Side-chain changes in a minibinder against a winged helix-turn-helix regulator

The target is a winged helix-turn-helix transcriptional regulator from Hamadaea.

Target sequence: MVSLSPMSTLAATREDLSAATVGETDADPSPRRPELELNVDARTATLLDAPIRFTRREFDLLLFLTQHAGICFTRLQLLRSVWGHEFSGERTVDVHVRRVRVKLAGFGPTVSTVHGFGYRLDDVDRVRIVHVR

Starting binder: SPELTPDEERLLARAGRLFRRFRKKEYQGPRLYELLRALAEVARDIEEAKETANEDGRIAYDIALSRINSAIARLEELAQ

This is the structural model for those sequences.
């Protein structure tokens, strides 16, 4: 069948590189293709080598947390930093975190709840920010 | 209600682990058929779970299925 086979696109799964995180004592970790790629300039994302769509605020939230991976932010801090104001209500942050988590579908980095405080991005090795098309 | 149930998270995590094995090319020799079988099994389990999932679960499952099915297609090609 001459159907549109993804075979050639899947050939981009050049993952014969060793797992640098397993040998993280090495000073020269081989690049591994991250599960999630965020393109800042195009405002697009790929998850496991296929496009994934985030709304504007979902993308902005995920990008901000990724740029500050490991740092916990309160809901108010996220409103100010991502929405540019505080009058949208703290639940707006919760809704967007939920939507991002659903779309990541168990892959990529983790948006973690720090109970009593806010949110933090973990597993940053599973995401890469790129600046070119 | 919560974003994803614990059962949904566990099933998606299983899918993620299998996909990572595919990306690392952990399918040489007899491992190819083992990985293909495991991927097919998790895809079937996700299809079943999707039948009773709420909207959030269905969205996550559709995304996971898309990636898992691409891996299955690639492995089936390699098995020829």
């Amino acid at each position: 069948m001459v159907s549109l086979s993804p075979m050639s696109t899947l050939a981009a799964t050049r993952e014969d590189l060793s797992a640098a995180t397993v040998g993280e004592t090495d000073a020269d970790p081989s690049p591994r293709r991250p599960e999630l790629e965020l393109n800042v300039d195009a405002r697009t994302a790929t998850l496991l080598d296929a496009p994934i769509r985030f709304t504007r605020r979902e993308f902005d939230l995920l990008l901000f947390l990724t740029q500050h991976a490991g740092i916990c932010f309160t809901r108010l801090q996220l409103l100010r930093s991502v929405w540019g104001h505080e009058f949208s209500g703290e639940r707006t942050v919760d809704v967007h975190v939920r939507r991002v988590r659903v779309k990541l579908a168990g892959f990529g980095p983790t948006v973690s709840t720090v109970h009593g405080f806010g949110y933090r991005l973990d597993d940053v090795d599973r995401v890469r920010i790129v600046h070119v098309r | 209600s919560p974003e994803l149930t614990p059962d949904e998270e566990r099933l998606l995590a299983r899918a993620g682990r299998l996909f990572r094995r595919f990306r690392k090319k952990e399918y040489q020799g007899p491992r190819l058929y083992e990985l293909l079988r495991a991927l097919a099994e998790v895809a079937r389990d996700i299809e079943e779970a999707k039948e009773t999932a709420n909207e959030d679960g269905r969205i996550a499952y559709d995304i996971a299925l898309s990636r898992i099915n691409s891996a299955i297609a690639r492995l089936e090609e390699l098995a020829q």

All structures and binding effects here are inferred by computation, not measured.

Trial 1. Under G16E+E77L, predicted binding is far worse than for the starting design, which remains the incumbent. Gly16, on the binder's first helix, only grazes target Phe107, and Glu77, on its third helix, has no stable contact. The variant cannot be placed reliably on the target. A plausible cause is that Glu16 brings bulk and charge up against an aromatic ring, though this pair alone cannot establish that.

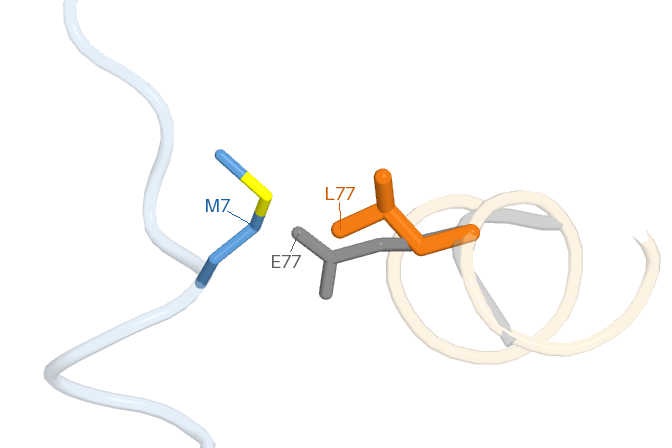
E77L overlaid on the incumbent's pose near target Met7, with the old side chain gray, the new one orange and the target's residues blue. In every panel, a dashed line is a polar contact in that particular model; the text goes by what most predictions agree on, which may be fewer bonds.

Trial 2. With E77L alone, the binder is predicted to hold the target about as tightly, and the change is not kept. Neither glutamate nor leucine at this position engages the target steadily. That points to G16E as the damaging half of the previous pair.

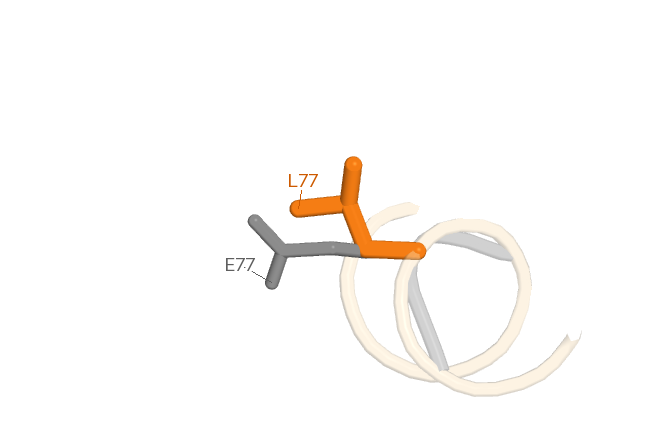
E77L, with the old binder overlaid on the new pose and no target residue near enough to draw.

Trial 3. Against the target, the F19W+I63D variant is predicted to perform far worse than the incumbent. Binder Phe19 rests on target Leu48 and Phe107, while binder Ile63 lies against target Lys103 and Ala105. No dependable pose emerges after the swap. Aspartate might seem a good partner for lysine, but it gives up nonpolar packing and is costly to bury. Tryptophan may also be too large for the space phenylalanine fills.

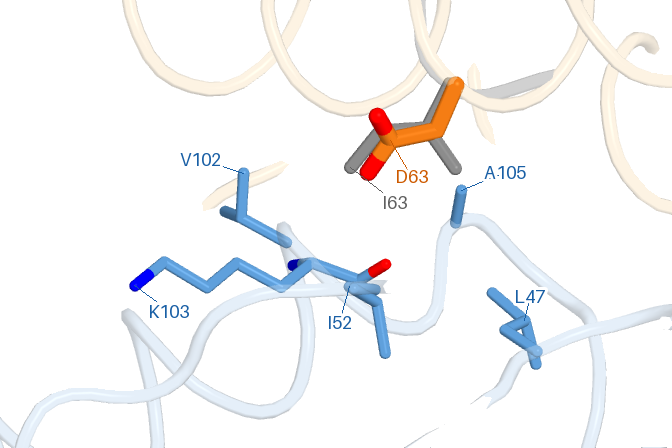
I63D on the incumbent's pose, with target Leu47, Ile52, Val102, Lys103 and Ala105.

Trial 4. Here R20K+K24G is examined, and computed binding is greatly diminished. On the binder's first helix, Arg20 forms a salt bridge with target Glu35 despite the nearby positive charge of target Arg126, and Lys24 has no lasting contact. The variant finds no convincing placement. Lysine keeps the charge but lacks arginine's reach and broad hydrogen-bonding head, and glycine can loosen a helix, so either change could be responsible.

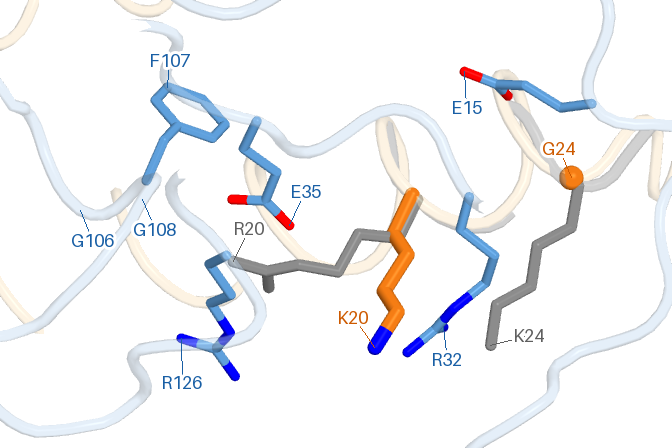
R20K+K24G on the incumbent's pose, with target residues including Glu35, Phe107 and Arg126.

Trial 5. Against the incumbent, R23W likely wins on predicted binding, by a wide margin. Binder Arg23 touches target Arg33 and hydrogen-bonds to its backbone, at the price of bringing like charges together. Trp23 keeps both interactions and also spreads over target Pro34, Glu35, Leu48 and Asp49. The gain probably comes from covering these loops with a broad ring while removing the repulsion. R23W is carried forward.

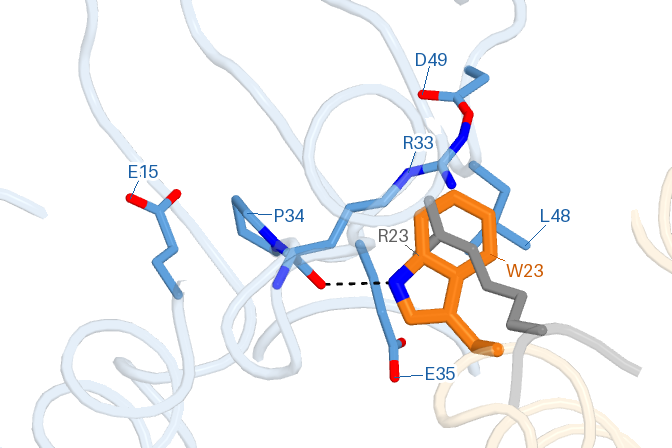
R23W with target residues including Arg33, Pro34, Glu35, Leu48 and Asp49.

Trial 6. Under D56G, modelled binding is far worse. In the new incumbent, Asp56 on the binder's third helix pairs with target Arg98 and sits against target Val102. Glycine can do neither, and the complex no longer has a trustworthy pose. The lost salt bridge and packing are likely causes, perhaps along with a more flexible helix.

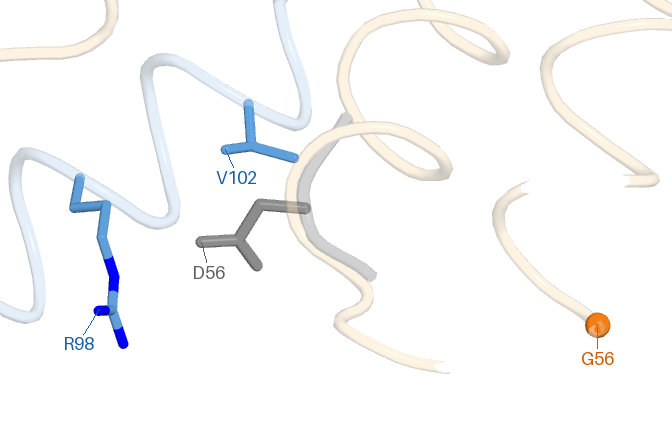
D56G on the incumbent's pose, with target Arg98 and Val102.

Trial 7. With E3Y+W23N, the binder is expected to bind much less tightly. In the binder's opening loop, Tyr3 leans on target Arg98 as Glu3 does. Binder Asn23, however, only brushes target Arg33, giving up the tryptophan's hydrogen bond and wide footprint. That makes W23N the stronger suspect, although it is not tested alone.

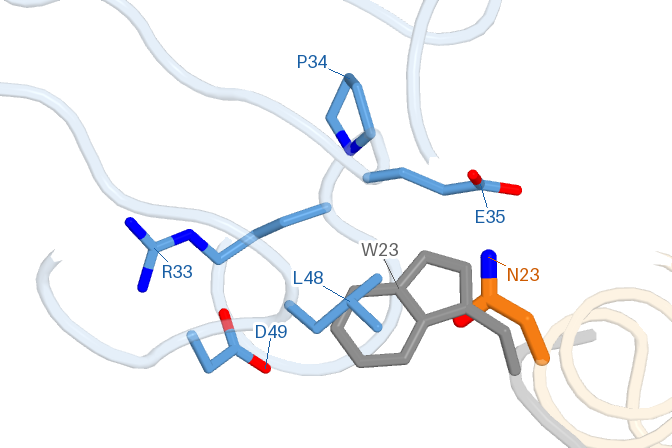
W23N with target Arg33, Pro34, Glu35, Leu48 and Asp49.

Trial 8. Against the target, the A15F+R20E variant is computed to perform far worse than the incumbent. Binder Ala15 lightly touches target Phe107. Binder Arg20 bridges to target Glu35, lies against Arg126 and hydrogen-bonds to the backbone of Gly106. The variant has no reliable pose. Glutamate might suit target Arg126, but it would be expected to repel Glu35 and cannot donate that hydrogen bond. The new phenylalanine may add crowding.

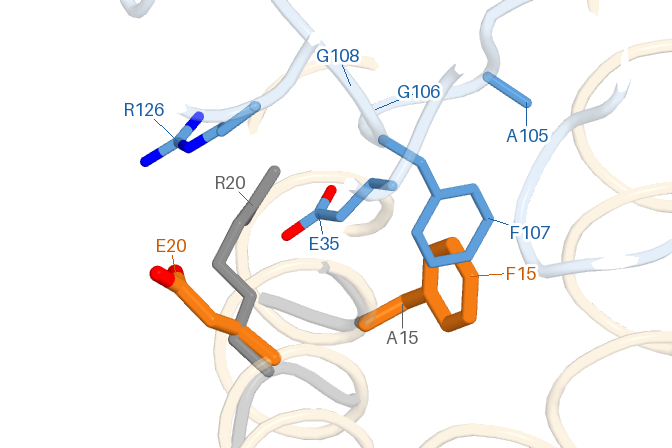
A15F+R20E on the incumbent's pose, with target residues including Glu35, Gly106, Phe107 and Arg126.

Trial 9. Here R20I+D56Y is examined, and predicted binding falls sharply. The pair removes the salt bridges from binder Arg20 to target Glu35 and from binder Asp56 to target Arg98, and no credible complex results. The uncharged replacements apparently cannot make up for this, but their shares of the loss cannot be separated.

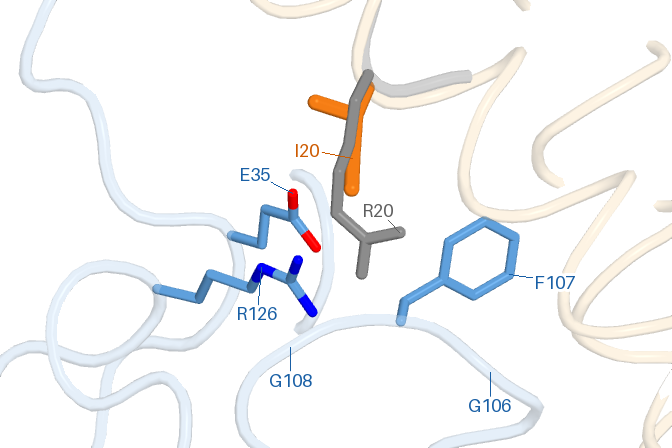
R20I on the incumbent's pose, with target Glu35, Gly106, Phe107, Gly108 and Arg126.

Trial 10. Against the incumbent, R20N likely loses on computed binding. Binder Asn20 still touches and hydrogen-bonds to target Glu35, but the salt bridge and the bond to target Gly106 are gone. The binder also shifts: its Trp23 leaves target Pro34, its Ile63 leaves target Lys103, and its Arg67 loses a hydrogen bond to the backbone of target Leu47. A short, neutral side chain seems to do only part of arginine's job.

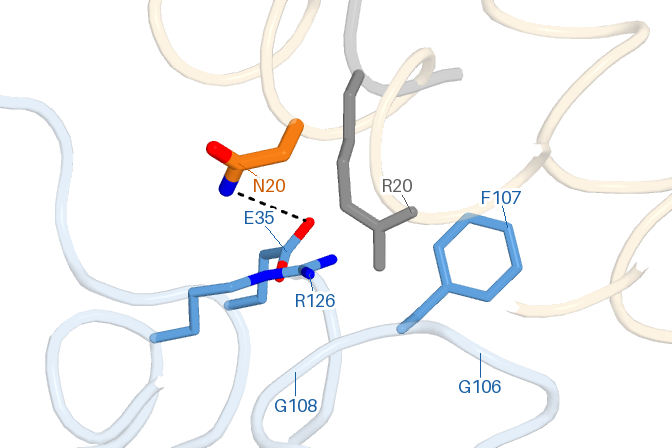
R20N with target Glu35, Gly106, Phe107, Gly108 and Arg126.

Trial 11. Under E3M+L12E, binding is predicted to be much worse. Binder Glu3 contacts target Arg98, and Leu12 on the binder's first helix covers target Ala105. The variant's position on the target is left uncertain. Putting a carboxylate against alanine's methyl group is the more obvious chemical mismatch, though E3M may contribute.

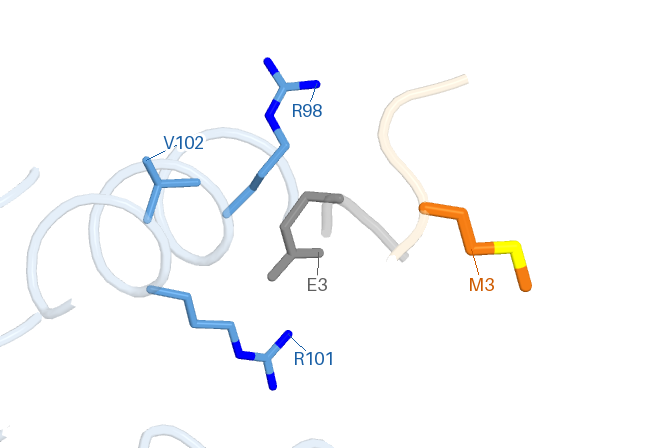
E3M on the incumbent's pose, with target Arg98, Arg101 and Val102.

Trial 12. With A15W+R67Y, the modelled binder appears to bind far less tightly. Binder Trp15 presses on target Phe107, which alanine hardly reaches. Binder Tyr67 keeps arginine's contact with target Leu48 and its bond to the Leu47 backbone, trading Phe107 for Met7. Locally this looks reasonable, but the pose moves. Binder Leu12 comes off target Ala105, and binder Trp23 loses target Pro34 and its hydrogen bond to Arg33. The larger rings may gain their contacts by displacing more useful ones.

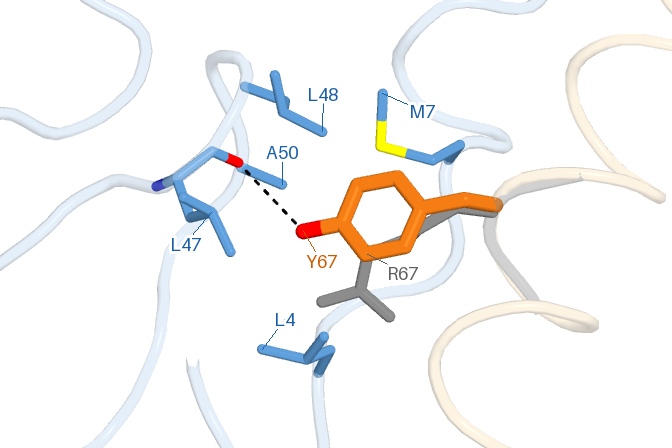
R67Y, with the old binder overlaid on the new pose, beside target Leu4, Met7, Leu47, Leu48 and Ala50.

Trial 13. Against the target, the L4F+G16Y variant is predicted to perform much worse than the incumbent. Binder Phe4 keeps leucine's contact with target Val102 and adds Ala105. Where binder Gly16 skims target Gly106 and Phe107, Tyr16 meets target Leu47 and Ala105 and hydrogen-bonds to the Lys103 backbone, all in a different pose. Together with G16E, this suggests that the incumbent's arrangement leaves little room at binder position 16.

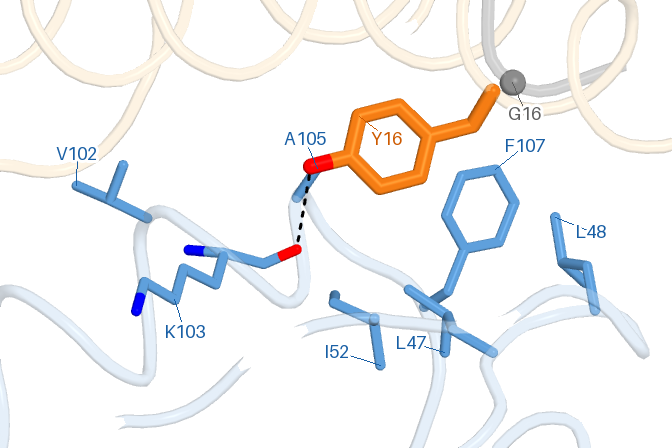
G16Y, with the old binder overlaid on the new pose, among target residues including Leu47, Lys103, Ala105 and Phe107.

Trial 14. Here E3G+K24R is examined, and predicted binding is enhanced. Binder Gly3 retains only a trace of glutamate's contact with target Arg98. Binder Arg24, replacing a lysine with no steady partner, sits near the like charge of target Arg126. These contacts do not explain the gain, and neither change can be credited alone. Both join R23W in the incumbent.

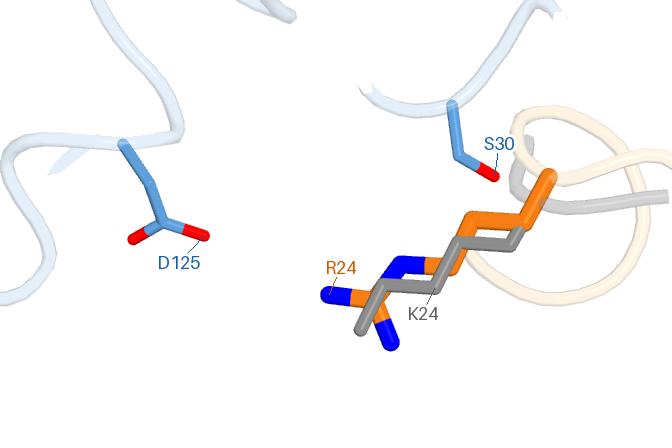
K24R with target Ser30 and Asp125.

Trial 15. Against the incumbent, L4Q+F19L likely loses heavily on modelled binding. Binder Gln4 scarcely reaches target Val102, where leucine packs, and binder Leu19 loses phenylalanine's hold on target Leu48 and Phe107. The shifted pose brings new contacts, including a salt bridge from binder Glu55 to target Arg99, but pulls binder Leu12 off target Ala105 and binder Trp23 off target Pro34. The additions seem a poor exchange for the hydrophobic packing.

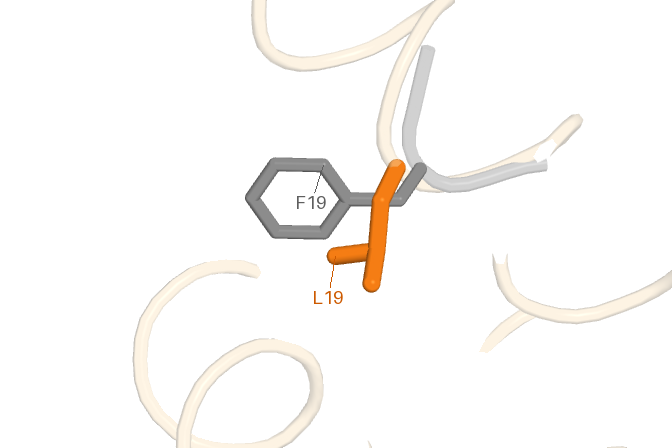
F19L, with the old binder overlaid on the new pose and no target residue within drawing range.

Trial 16. Under R20D, computed binding is far worse. The attraction between binder Arg20 and target Glu35 becomes a meeting of negative charges. The pose shifts and Asp20 pairs with target Arg32 instead, which apparently does not compensate. Like R20N, this isolated change supports a preference for a long, positive side chain here.

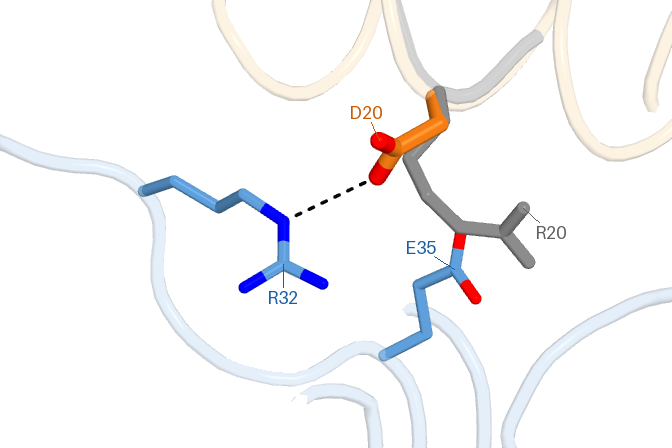
R20D, with the old binder overlaid on the new pose, beside target Arg32 and Glu35.

Trial 17. With F19Y+K25G, the binder is predicted to bind less tightly. Binder Tyr19 still rests on target Leu48 and Phe107, but Gly25, in a binder loop, drops lysine's contact with target Pro29. As the pose adjusts, binder Arg67 picks up target Phe107 and loses hydrogen bonds to the backbones of Ala50 and Pro51. The cost could come from a hydroxyl in a nonpolar patch, the altered loop, or both.

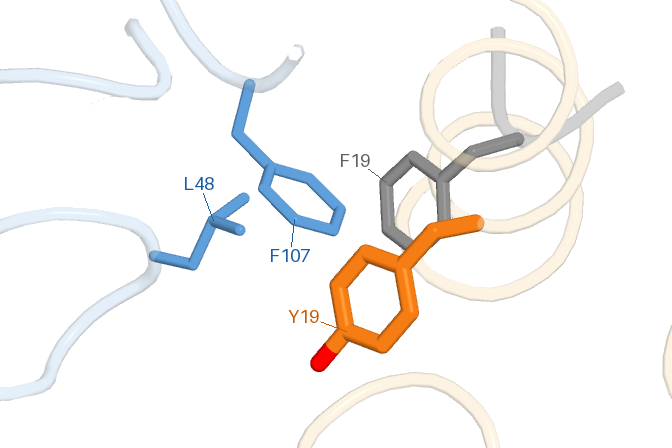
F19Y with target Leu48 and Phe107.

Trial 18. Against the target, the E51K+R67M variant is predicted to perform better than the incumbent, and both changes are kept. Position 51, on the binder's second helix, has no steady contact before or after. Binder Arg67 hydrogen-bonds to the backbones of target Leu47, Ala50 and Pro51. Met67 gives those bonds up, keeps the packing on target Leu48 and Ala50, and adds Leu47 and Phe107. The pose shifts so that binder Ala15 and Arg20 also engage target Phe107, while binder Ala60 and Ile63 leave target Ala105 and binder Trp23 loses its bond to the target's Arg33 backbone. Flexible, nonpolar methionine plausibly suits this patch, but E51K alters the overall charge and may contribute.

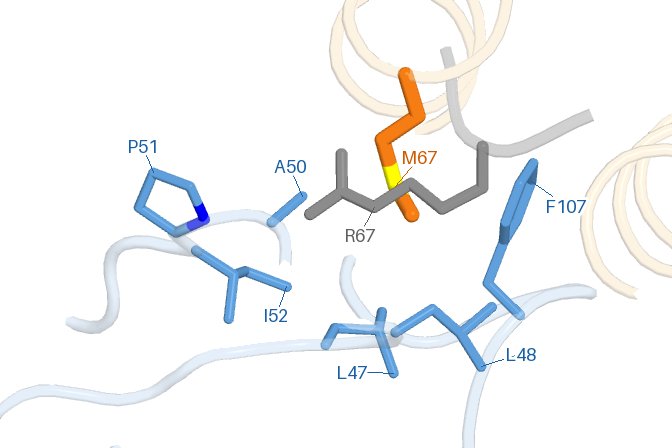
R67M with target Leu47, Leu48, Ala50, Pro51, Ile52 and Phe107.

The best design overall carries E3G+R23W+K24R+E51K+R67M. It is predicted to bind far better than the start, and its interface is modelled with confidence.

Final binder: SPGLTPDEERLLARAGRLFRRFWRKEYQGPRLYELLRALAEVARDIEEAKKTANEDGRIAYDIALSMINSAIARLEELAQ

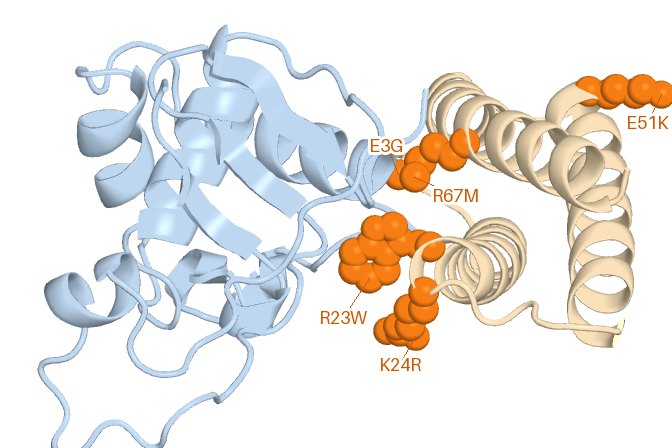
The final complex, with the target pale blue, the binder pale orange and the side chains that differ from the start as orange spheres.

For this target, the predictions favor a nonpolar center over its Leu47, Leu48 and Phe107, supplied by binder Phe19 and Met67 with help from Ala15, Ala64 and Ile68. Beside it they favor a broad aromatic at binder position 23, where tryptophan spans the target loops bearing Arg33 and Asp49. R23W is the only gain traced to a single change. Binder Leu4, Leu12, Ile59, Ala60 and Ile63 extend the aliphatic surface across target Val102, Lys103 and Ala105.

The predictions also favor matched charges: binder Arg20 facing target Glu35, joined there by Arg24 in the final model, and binder Asp56 facing target Arg98. They argue against shortening or reversing the charge of binder Arg20, removing the Asp56 side chain, or putting bulk at Gly16. Less certainly, because those changes come in pairs, they disfavor acids at binder positions 12 and 63, large rings at 15, and tryptophan, leucine or tyrosine in place of Phe19.